Designing a minibinder against RimM

A surface made of strands and loops poses an awkward chemical problem. Its greasy side chains lie among charged groups and exposed backbone, and a binder has to cover the former without stranding the latter away from water. The target here, the ribosome maturation factor RimM from the Bacteroidota/Chlorobiota group, offered such a surface. All the structures and binding outcomes that follow were computed, and none was measured.

The target sequence was: MKTDAQRQPLRAVAQIRKIFGVRGEMKIESYARTAEEFEQLDGLFLGTGEHDAVPCTIESVKMRGSEIYLKLTGVDDKTAADPLRGLYLMVEESRKKKLPEDRFYIDDLLGCSVKDEHGRLYGMIGAIDDYPAHRIYTVRTKKGPVMLPAVREFIVRVDMDARCVIIRPPDGLFDGEML

The starting binder, 64 residues long, was: MSYSEVYRLLREKGFSRNEIALALGKISPILTRLFETGDLSAEEFAKKVEEFINKNPEEFKGFR

The predicted pose of the binder on its target:
Amino acid sequence: MKTDAQRQPLRAVAQIRKIFGVRGEMKIESYARTAEEFEQLDGLFLGTGEHDAVPCTIESVKMRGSEIYLKLTGVDDKTAADPLRGLYLMVEESRKKKLPEDRFYIDDLLGCSVKDEHGRLYGMIGAIDDYPAHRIYTVRTKKGPVMLPAVREFIVRVDMDARCVIIRPPDGLFDGEML
Amino acid sequence: MSYSEVYRLLREKGFSRNEIALALGKISPILTRLFETGDLSAEEFAKKVEEFINKNPEEFKGFR
């Protein structure tokens, strides 16, 4: 049975103002936090609000004069940093945490058949792994395990009544030519 | 922007399907967001995925 866990609300603590240098450092406008306080933060998110927020990790924080500059893990150049201007850095409020509903769904998904939109059977879900960006299904097929990221482009529908996952995989992922 | 195109680009560079899938799960959620919003092209995102795989060779051993 699922627990009555709740999603943590997010609160903005800074806004990304501009890019500094070529390695992805960014100037922030802090809402009442010092550079030292930012170094202590974890459980950080980046987005325009709660609905589009993604997890992020501070790699470093530096003062340059009176300005605060930060570096986020994985944001390593201007190309990755430029689009982040204007986004908010947010933290979870200290509140009761909701257990992820997907942990419950993982147990239900194991053993489901995996088919394409035309009814071709590829195999069954044998493992599910949660990673920072996407969940990955490992599909047991006659040719061995095939890993499929659970992205909207590839997952058309999950039908728990039929115990079936309908997919639209990239060309050649399941090698439909042999077997 | 299309994950299928990212697969095509990385397959052309010799990465296995399982290396690509694992990397798409493990890579920075920020980079993934930028790809999904269109702020990175499939070519730019594929390059980030390639860099991630090459920087983390022990994580991808056995997935070729």

In the starting model, the binder's first helix lay against the target's Glu153, Phe154 and Pro170, and its second crossed Met147 and Pro149 toward the loop from Tyr131 to His134. Its third reached another patch, including target Val54, Pro83 and Leu84. A script chose the substitutions, and each variant was built on and compared with the best design so far, the incumbent.

The Asp39→His variant was predicted to bind about as well as the incumbent. This binder loop residue rested against the target's Pro83 both before and after. A proline ring offers no charge to pair with, which may be why losing the carboxylate mattered little. The starting design stayed in place.

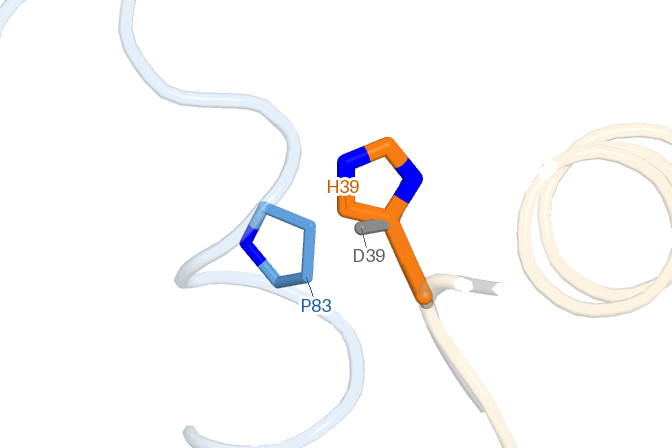
Asp39→His beside target Pro83, with the old side chain in gray, the new one in orange and the target's residues in blue. Dashes in these pictures mark polar contacts in a single prediction; the text counts only contacts that most of the models share.

Making Tyr3→Phe and Asn18→Gln together weakened predicted binding. Tyr3, in the first helix, had hydrogen-bonded to the target's His134 and lain against Val151, Glu153 and Phe154. Asn18, in the second, had bonded to the backbone of target Met147. Phenylalanine lacks the hydroxyl and glutamine holds its amide farther out, but the variant gave no trustworthy pose, and neither change could be singled out. Both were dropped.

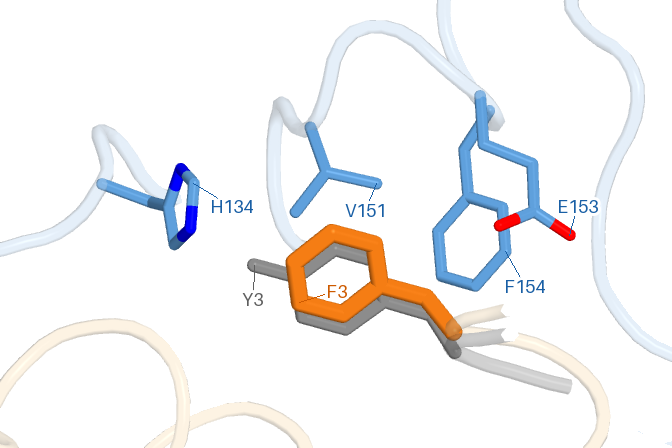
Tyr3→Phe with target His134, Val151, Glu153 and Phe154.

With Leu31→Trp, modelled binding moved sharply upward. Leu31, in the third helix, had only grazed the target's Gly74 and Ala80, and the tryptophan made no lasting target contact. Nearby, binder Pro29 left target Val54 and Pro55, and Ile30 left Leu46. These contacts did not explain the gain, though the large ring may have altered the binder's own packing. This variant became the incumbent.

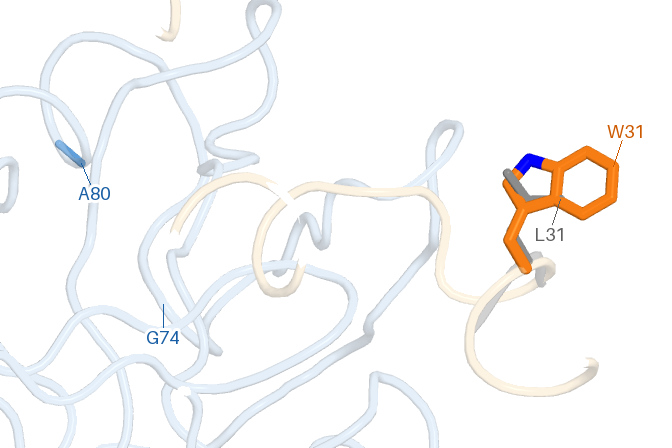
Leu31→Trp with target Gly74 and Ala80.

What Tyr7→Arg did was reduce predicted binding. In the first helix, the tyrosine had covered the target's Pro149, Phe154 and Pro170. Arginine kept Pro170, reached Leu173 and bonded to the backbone of Asp171, while binder Glu36 gained a hydrogen bond to target His134. The new bonds apparently could not make up for taking a flat ring off a nonpolar patch, and Tyr7 stayed.

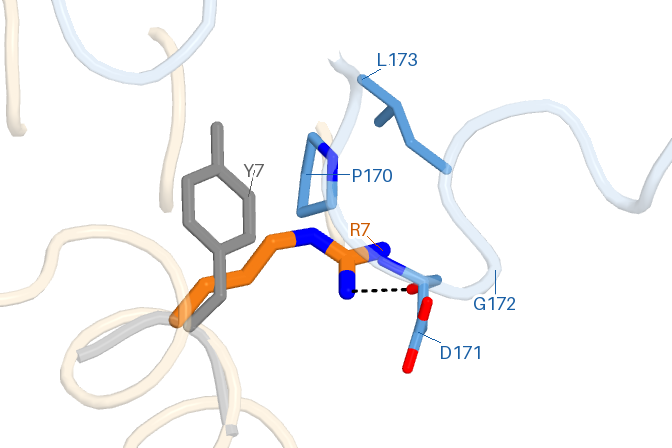
Tyr7→Arg with target Pro170, Asp171, Gly172 and Leu173, the old binder overlaid on the new pose.

Glu12→Lys left the binder likely on par with the incumbent in the model. Neither side chain at this first-helix position kept in touch with the target, so the charge reversal presumably had little to act on. It was not kept.

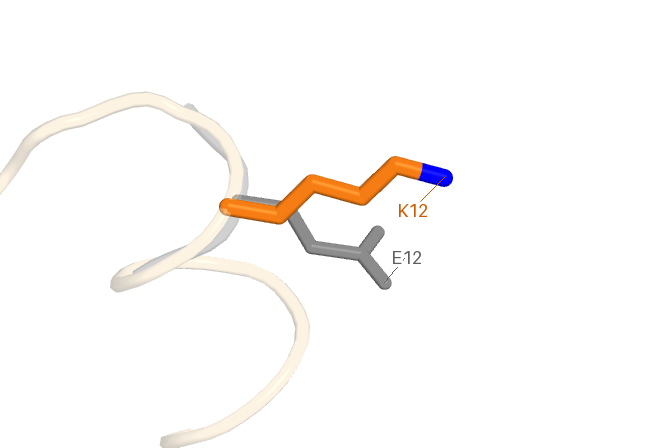
Glu12→Lys, with no target residue near enough to draw.

The variant combining Leu24→Met and Glu36→Phe was badly impaired in predicted binding. Leu24, in the second helix, had sat against the target's Pro149, whereas methionine instead made a backbone hydrogen bond to His134. Glu36, in the third helix, had brushed that histidine, and phenylalanine found no regular partner. Binder Tyr3 also lost its bond to His134, and Thr32 shifted from His134 to Ala133. The fit around this target loop seemed disturbed, by either substitution or both, and the pair was discarded.

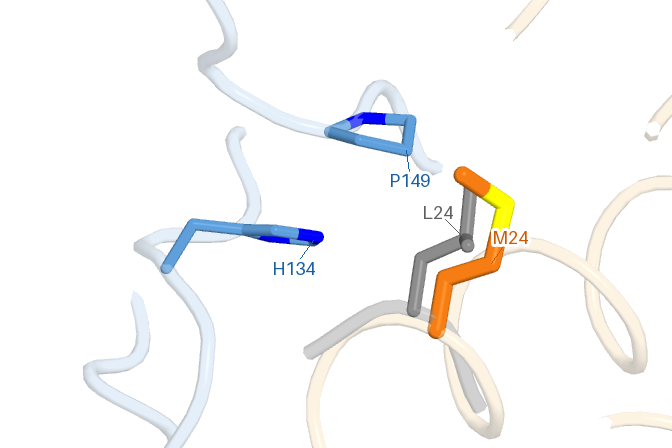
Leu24→Met with target His134 and Pro149.

Pairing Arg8→Leu with Leu24→Arg greatly weakened computed binding. Position 8, in the first helix, went from no stable contact to a glancing one with target Asp171. Arg24 left the target's Pro149 for His134, leaning on it and bonding to it through the backbone. Binder Ser4 and Arg17 picked up target Pro170 and Val146 respectively, but Tyr7 lost Phe154, and Tyr3's bond and Thr32's contact with His134 disappeared. Two poor variants had now given up Leu24's nonpolar contact, which suggested that it mattered, though neither tested it alone. The incumbent stood.

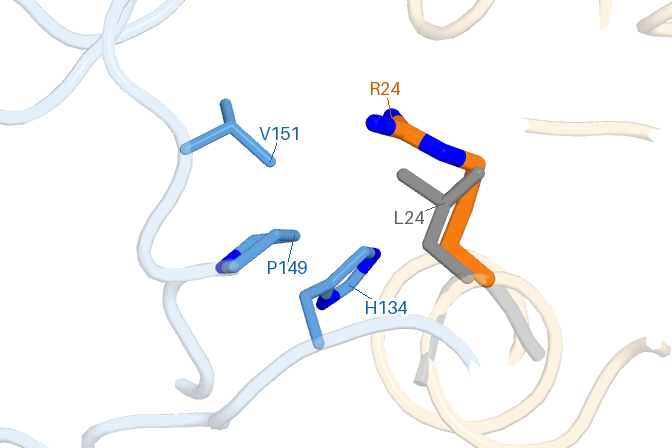
Leu24→Arg with target His134, Pro149 and Val151, the old binder overlaid on the new pose.

After Tyr7→Phe, modelled binding moved neither up nor down. Phenylalanine covered the same target residues, Pro149, Phe154 and Pro170, and binder Ser4 gained a contact with Pro170. Set beside the arginine result, this implied that the ring did the work and the hydroxyl was dispensable. With no gain, tyrosine was retained.

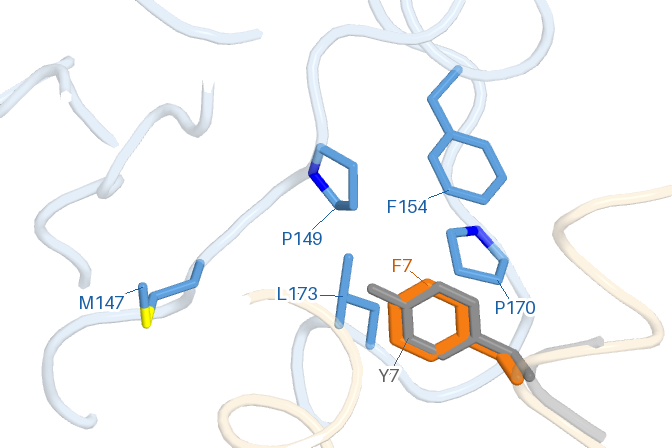
Tyr7→Phe with target Met147, Pro149, Phe154, Pro170 and Leu173.

Gly25→Asn cut predicted binding severely. This second-helix glycine had come close enough to the target's Ala133 for their backbones to hydrogen-bond. The variant could not be placed on the target with confidence, so crowding by the asparagine side chain was only a plausible explanation. Glycine stayed.

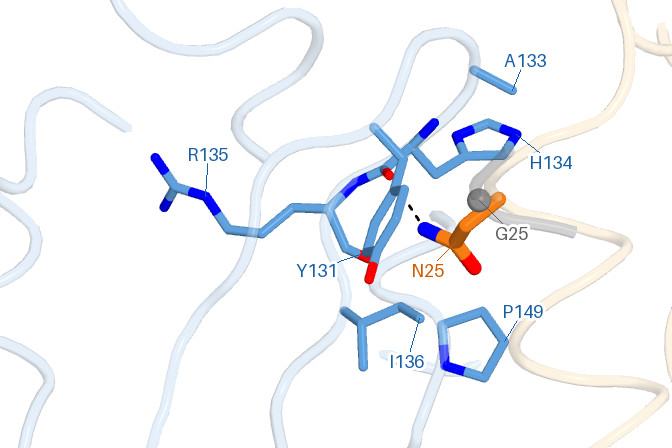
Gly25→Asn with target Tyr131, Ala133, His134, Arg135, Ile136 and Pro149.

Arg17→Trp made what the model judged likely a better binder than the incumbent. The arginine, in the second helix, had touched the target's Leu173 and bonded to its backbone. Tryptophan gave up that bond and lay across Gly172, Leu173 and Glu177. A broad, rigid ring probably covered this glycine and leucine better than a flexible charged chain could. Trp17 was carried forward.

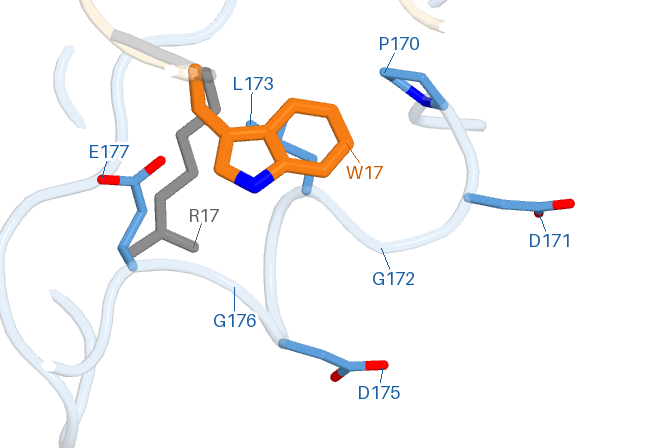
Arg17→Trp with target Pro170, Asp171, Gly172, Leu173 and Glu177 among the residues drawn.

The variant with Ala21→Ser and Ser28→Asp had improved predicted binding. In the second helix, Ser21 kept alanine's contacts with the target's Met147 and Pro149 and added a hydrogen bond to the Met147 backbone. Binder Asn18 also gained a bond to the backbone of target Pro145. Loop position 28 had no persistent target contact either way. A small hydroxyl satisfying an exposed strand edge was an appealing explanation, but the substitutions were never separated. Both joined the incumbent.

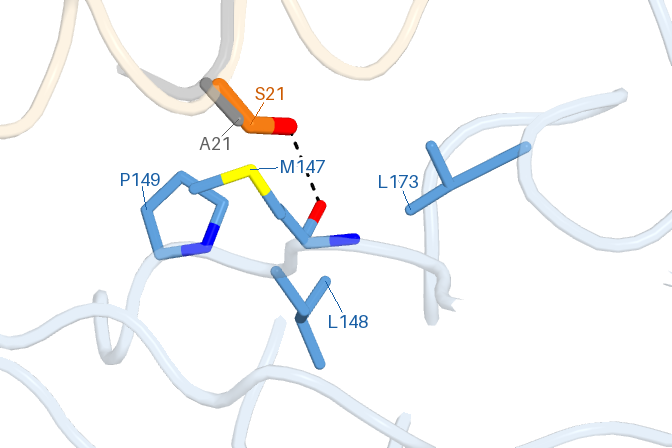
Ala21→Ser with target Met147, Leu148, Pro149 and Leu173.

Ser2→Arg preserved predicted binding. Serine, just ahead of the first helix, had hydrogen-bonded to the target's Glu153, and arginine did so through the backbone. No salt bridge appeared despite the opposite charges, which may explain the lack of benefit. Ser2 remained.

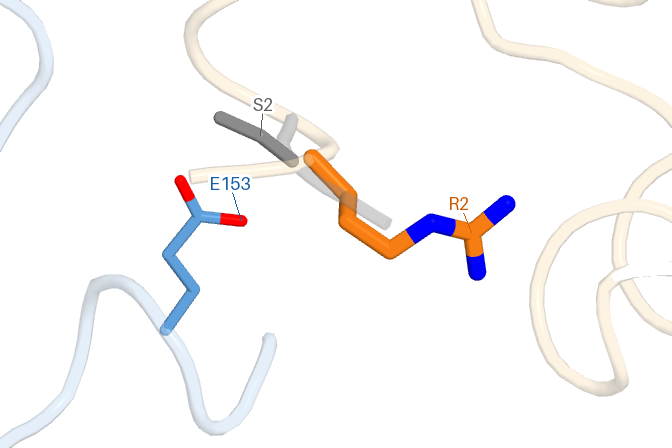
Ser2→Arg beside target Glu153.

With Ser21→Tyr, modelled binding fell steeply. Serine had fitted against the target's Met147 and Pro149 while bonding to the strand's backbone. The tyrosine variant yielded no reliable pose. Its ring was probably too large for the space between helix and strand, and it was rejected.

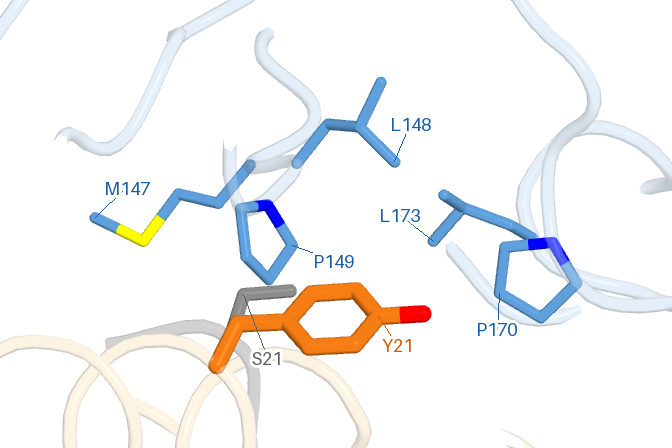
Ser21→Tyr with target Met147, Leu148, Pro149, Pro170 and Leu173.

Together, Tyr7→Phe and Gly25→Ala left predicted binding about where it was. Phe7 again matched tyrosine's contacts. Ala25 kept the backbone bonds that glycine by now made with the target's Ala133 and His134, and added contacts with Tyr131, His134 and Ile136. Meanwhile binder Leu22 lost target Met147, Leu24 lost Pro149 and Thr32 lost His134. Position 25 thus seemed to have room for a methyl group, perhaps at its neighbors' expense, and Leu24's contact was evidently not essential in every setting. Neither substitution was adopted.

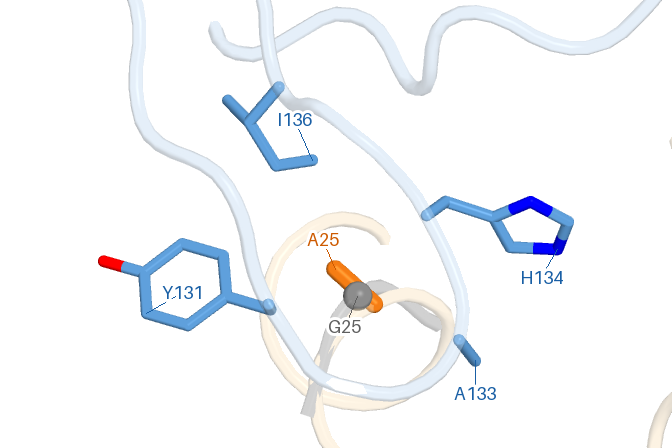
Gly25→Ala with target Tyr131, Ala133, His134 and Ile136.

Asn18→Ala gave a binder expected to be on par with the incumbent. Asparagine had bonded to the backbone of the target's Pro145 and Met147, whereas alanine only skimmed Met147. Those bonds apparently added little on balance, perhaps because water could replace them or because alanine favors a helix. Asn18 was left in place.

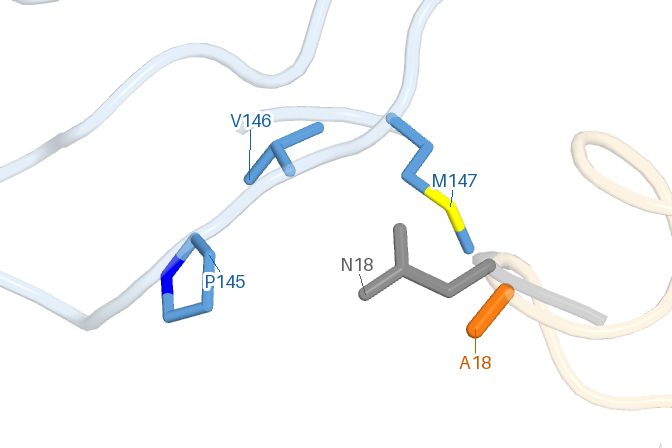
Asn18→Ala with target Pro145, Val146 and Met147.

The Ser21→Leu variant was heavily impaired in modelled binding. Leucine still touched the target's Met147 and Pro149 but could not make serine's hydrogen bond. Binder Asn18 lost its bonds to the strand and Tyr3 its bond to His134, although Tyr3 gained contact with target Glu153 and Trp17 with Pro170. Since alanine had served here without a hydroxyl, bulk displacing the helix was the likelier cause, as with tyrosine. Serine was kept.

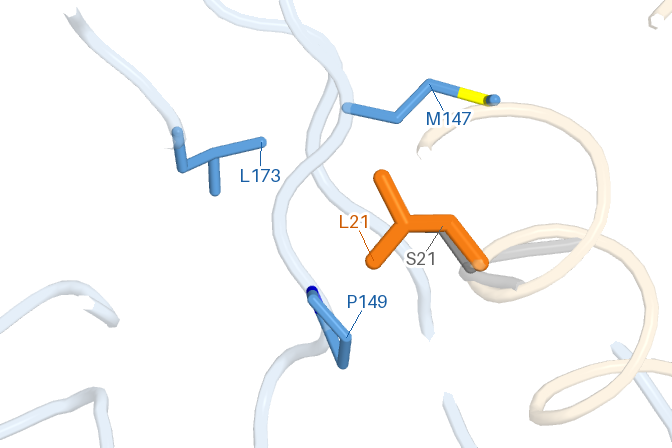
Ser21→Leu with target Met147, Pro149 and Leu173, the old binder overlaid on the new pose.

Tyr7→Arg, tried on the current incumbent, greatly weakened predicted binding. Arginine held on to the target's Phe154 and Pro170 and again bonded to the Asp171 backbone, but lost Pro149. Binder Leu24 also came off Pro149, and Asn18 lost its bond to Pro145, while Trp17 gained one to the Gly172 backbone and Thr32 reached Ala133. Both arginine variants had lost position 7's contact with Pro149, supporting the inference that this spot suited an aromatic ring. The incumbent was unchanged.

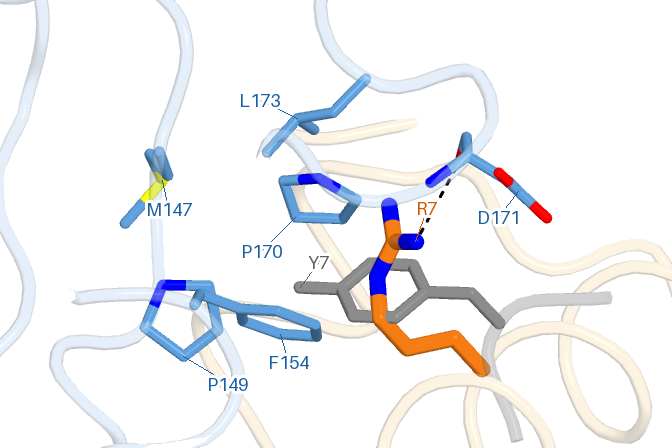
Tyr7→Arg with target Met147, Pro149, Phe154, Pro170, Asp171 and Leu173.

The best design overall carried Arg17→Trp, Ala21→Ser, Ser28→Asp and Leu31→Trp. It was predicted to bind far better than the start, with a confidently modelled interface that no longer included the patch around target Val54 and Pro83.

Its sequence was: MSYSEVYRLLREKGFSWNEISLALGKIDPIWTRLFETGDLSAEEFAKKVEEFINKNPEEFKGFR

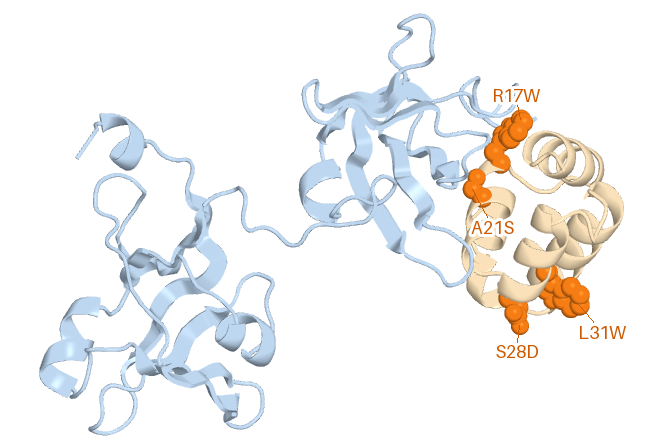
The final complex, with the target in pale blue, the binder in pale orange and the side chains that differ from the start as orange spheres.

The predictions favored a binder whose first two helices carried most of the interface. They preferred an aromatic ring, tyrosine or phenylalanine, at binder position 7 over the target's Pro149, Phe154 and Pro170, and tryptophan at 17 against Gly172 and Leu173. Between and beyond these they favored small residues: serine or alanine at 21 against the Met147 strand, and glycine or alanine at 25 against the Ala133 loop. Trp31 brought a large predicted gain without a steady target contact of its own.

Tyr3 beside target His134 and Leu24 on Pro149 looked worth keeping, though each was changed only alongside another substitution. The binder's N-terminal hydrogen bonds to target Glu153 persisted, while positions 2, 12, 18 and 39 tolerated the replacements tried singly. What the predictions argued against was arginine in place of the ring at 7, and bulk at 21 or 25, where the binder came close to the target's backbone.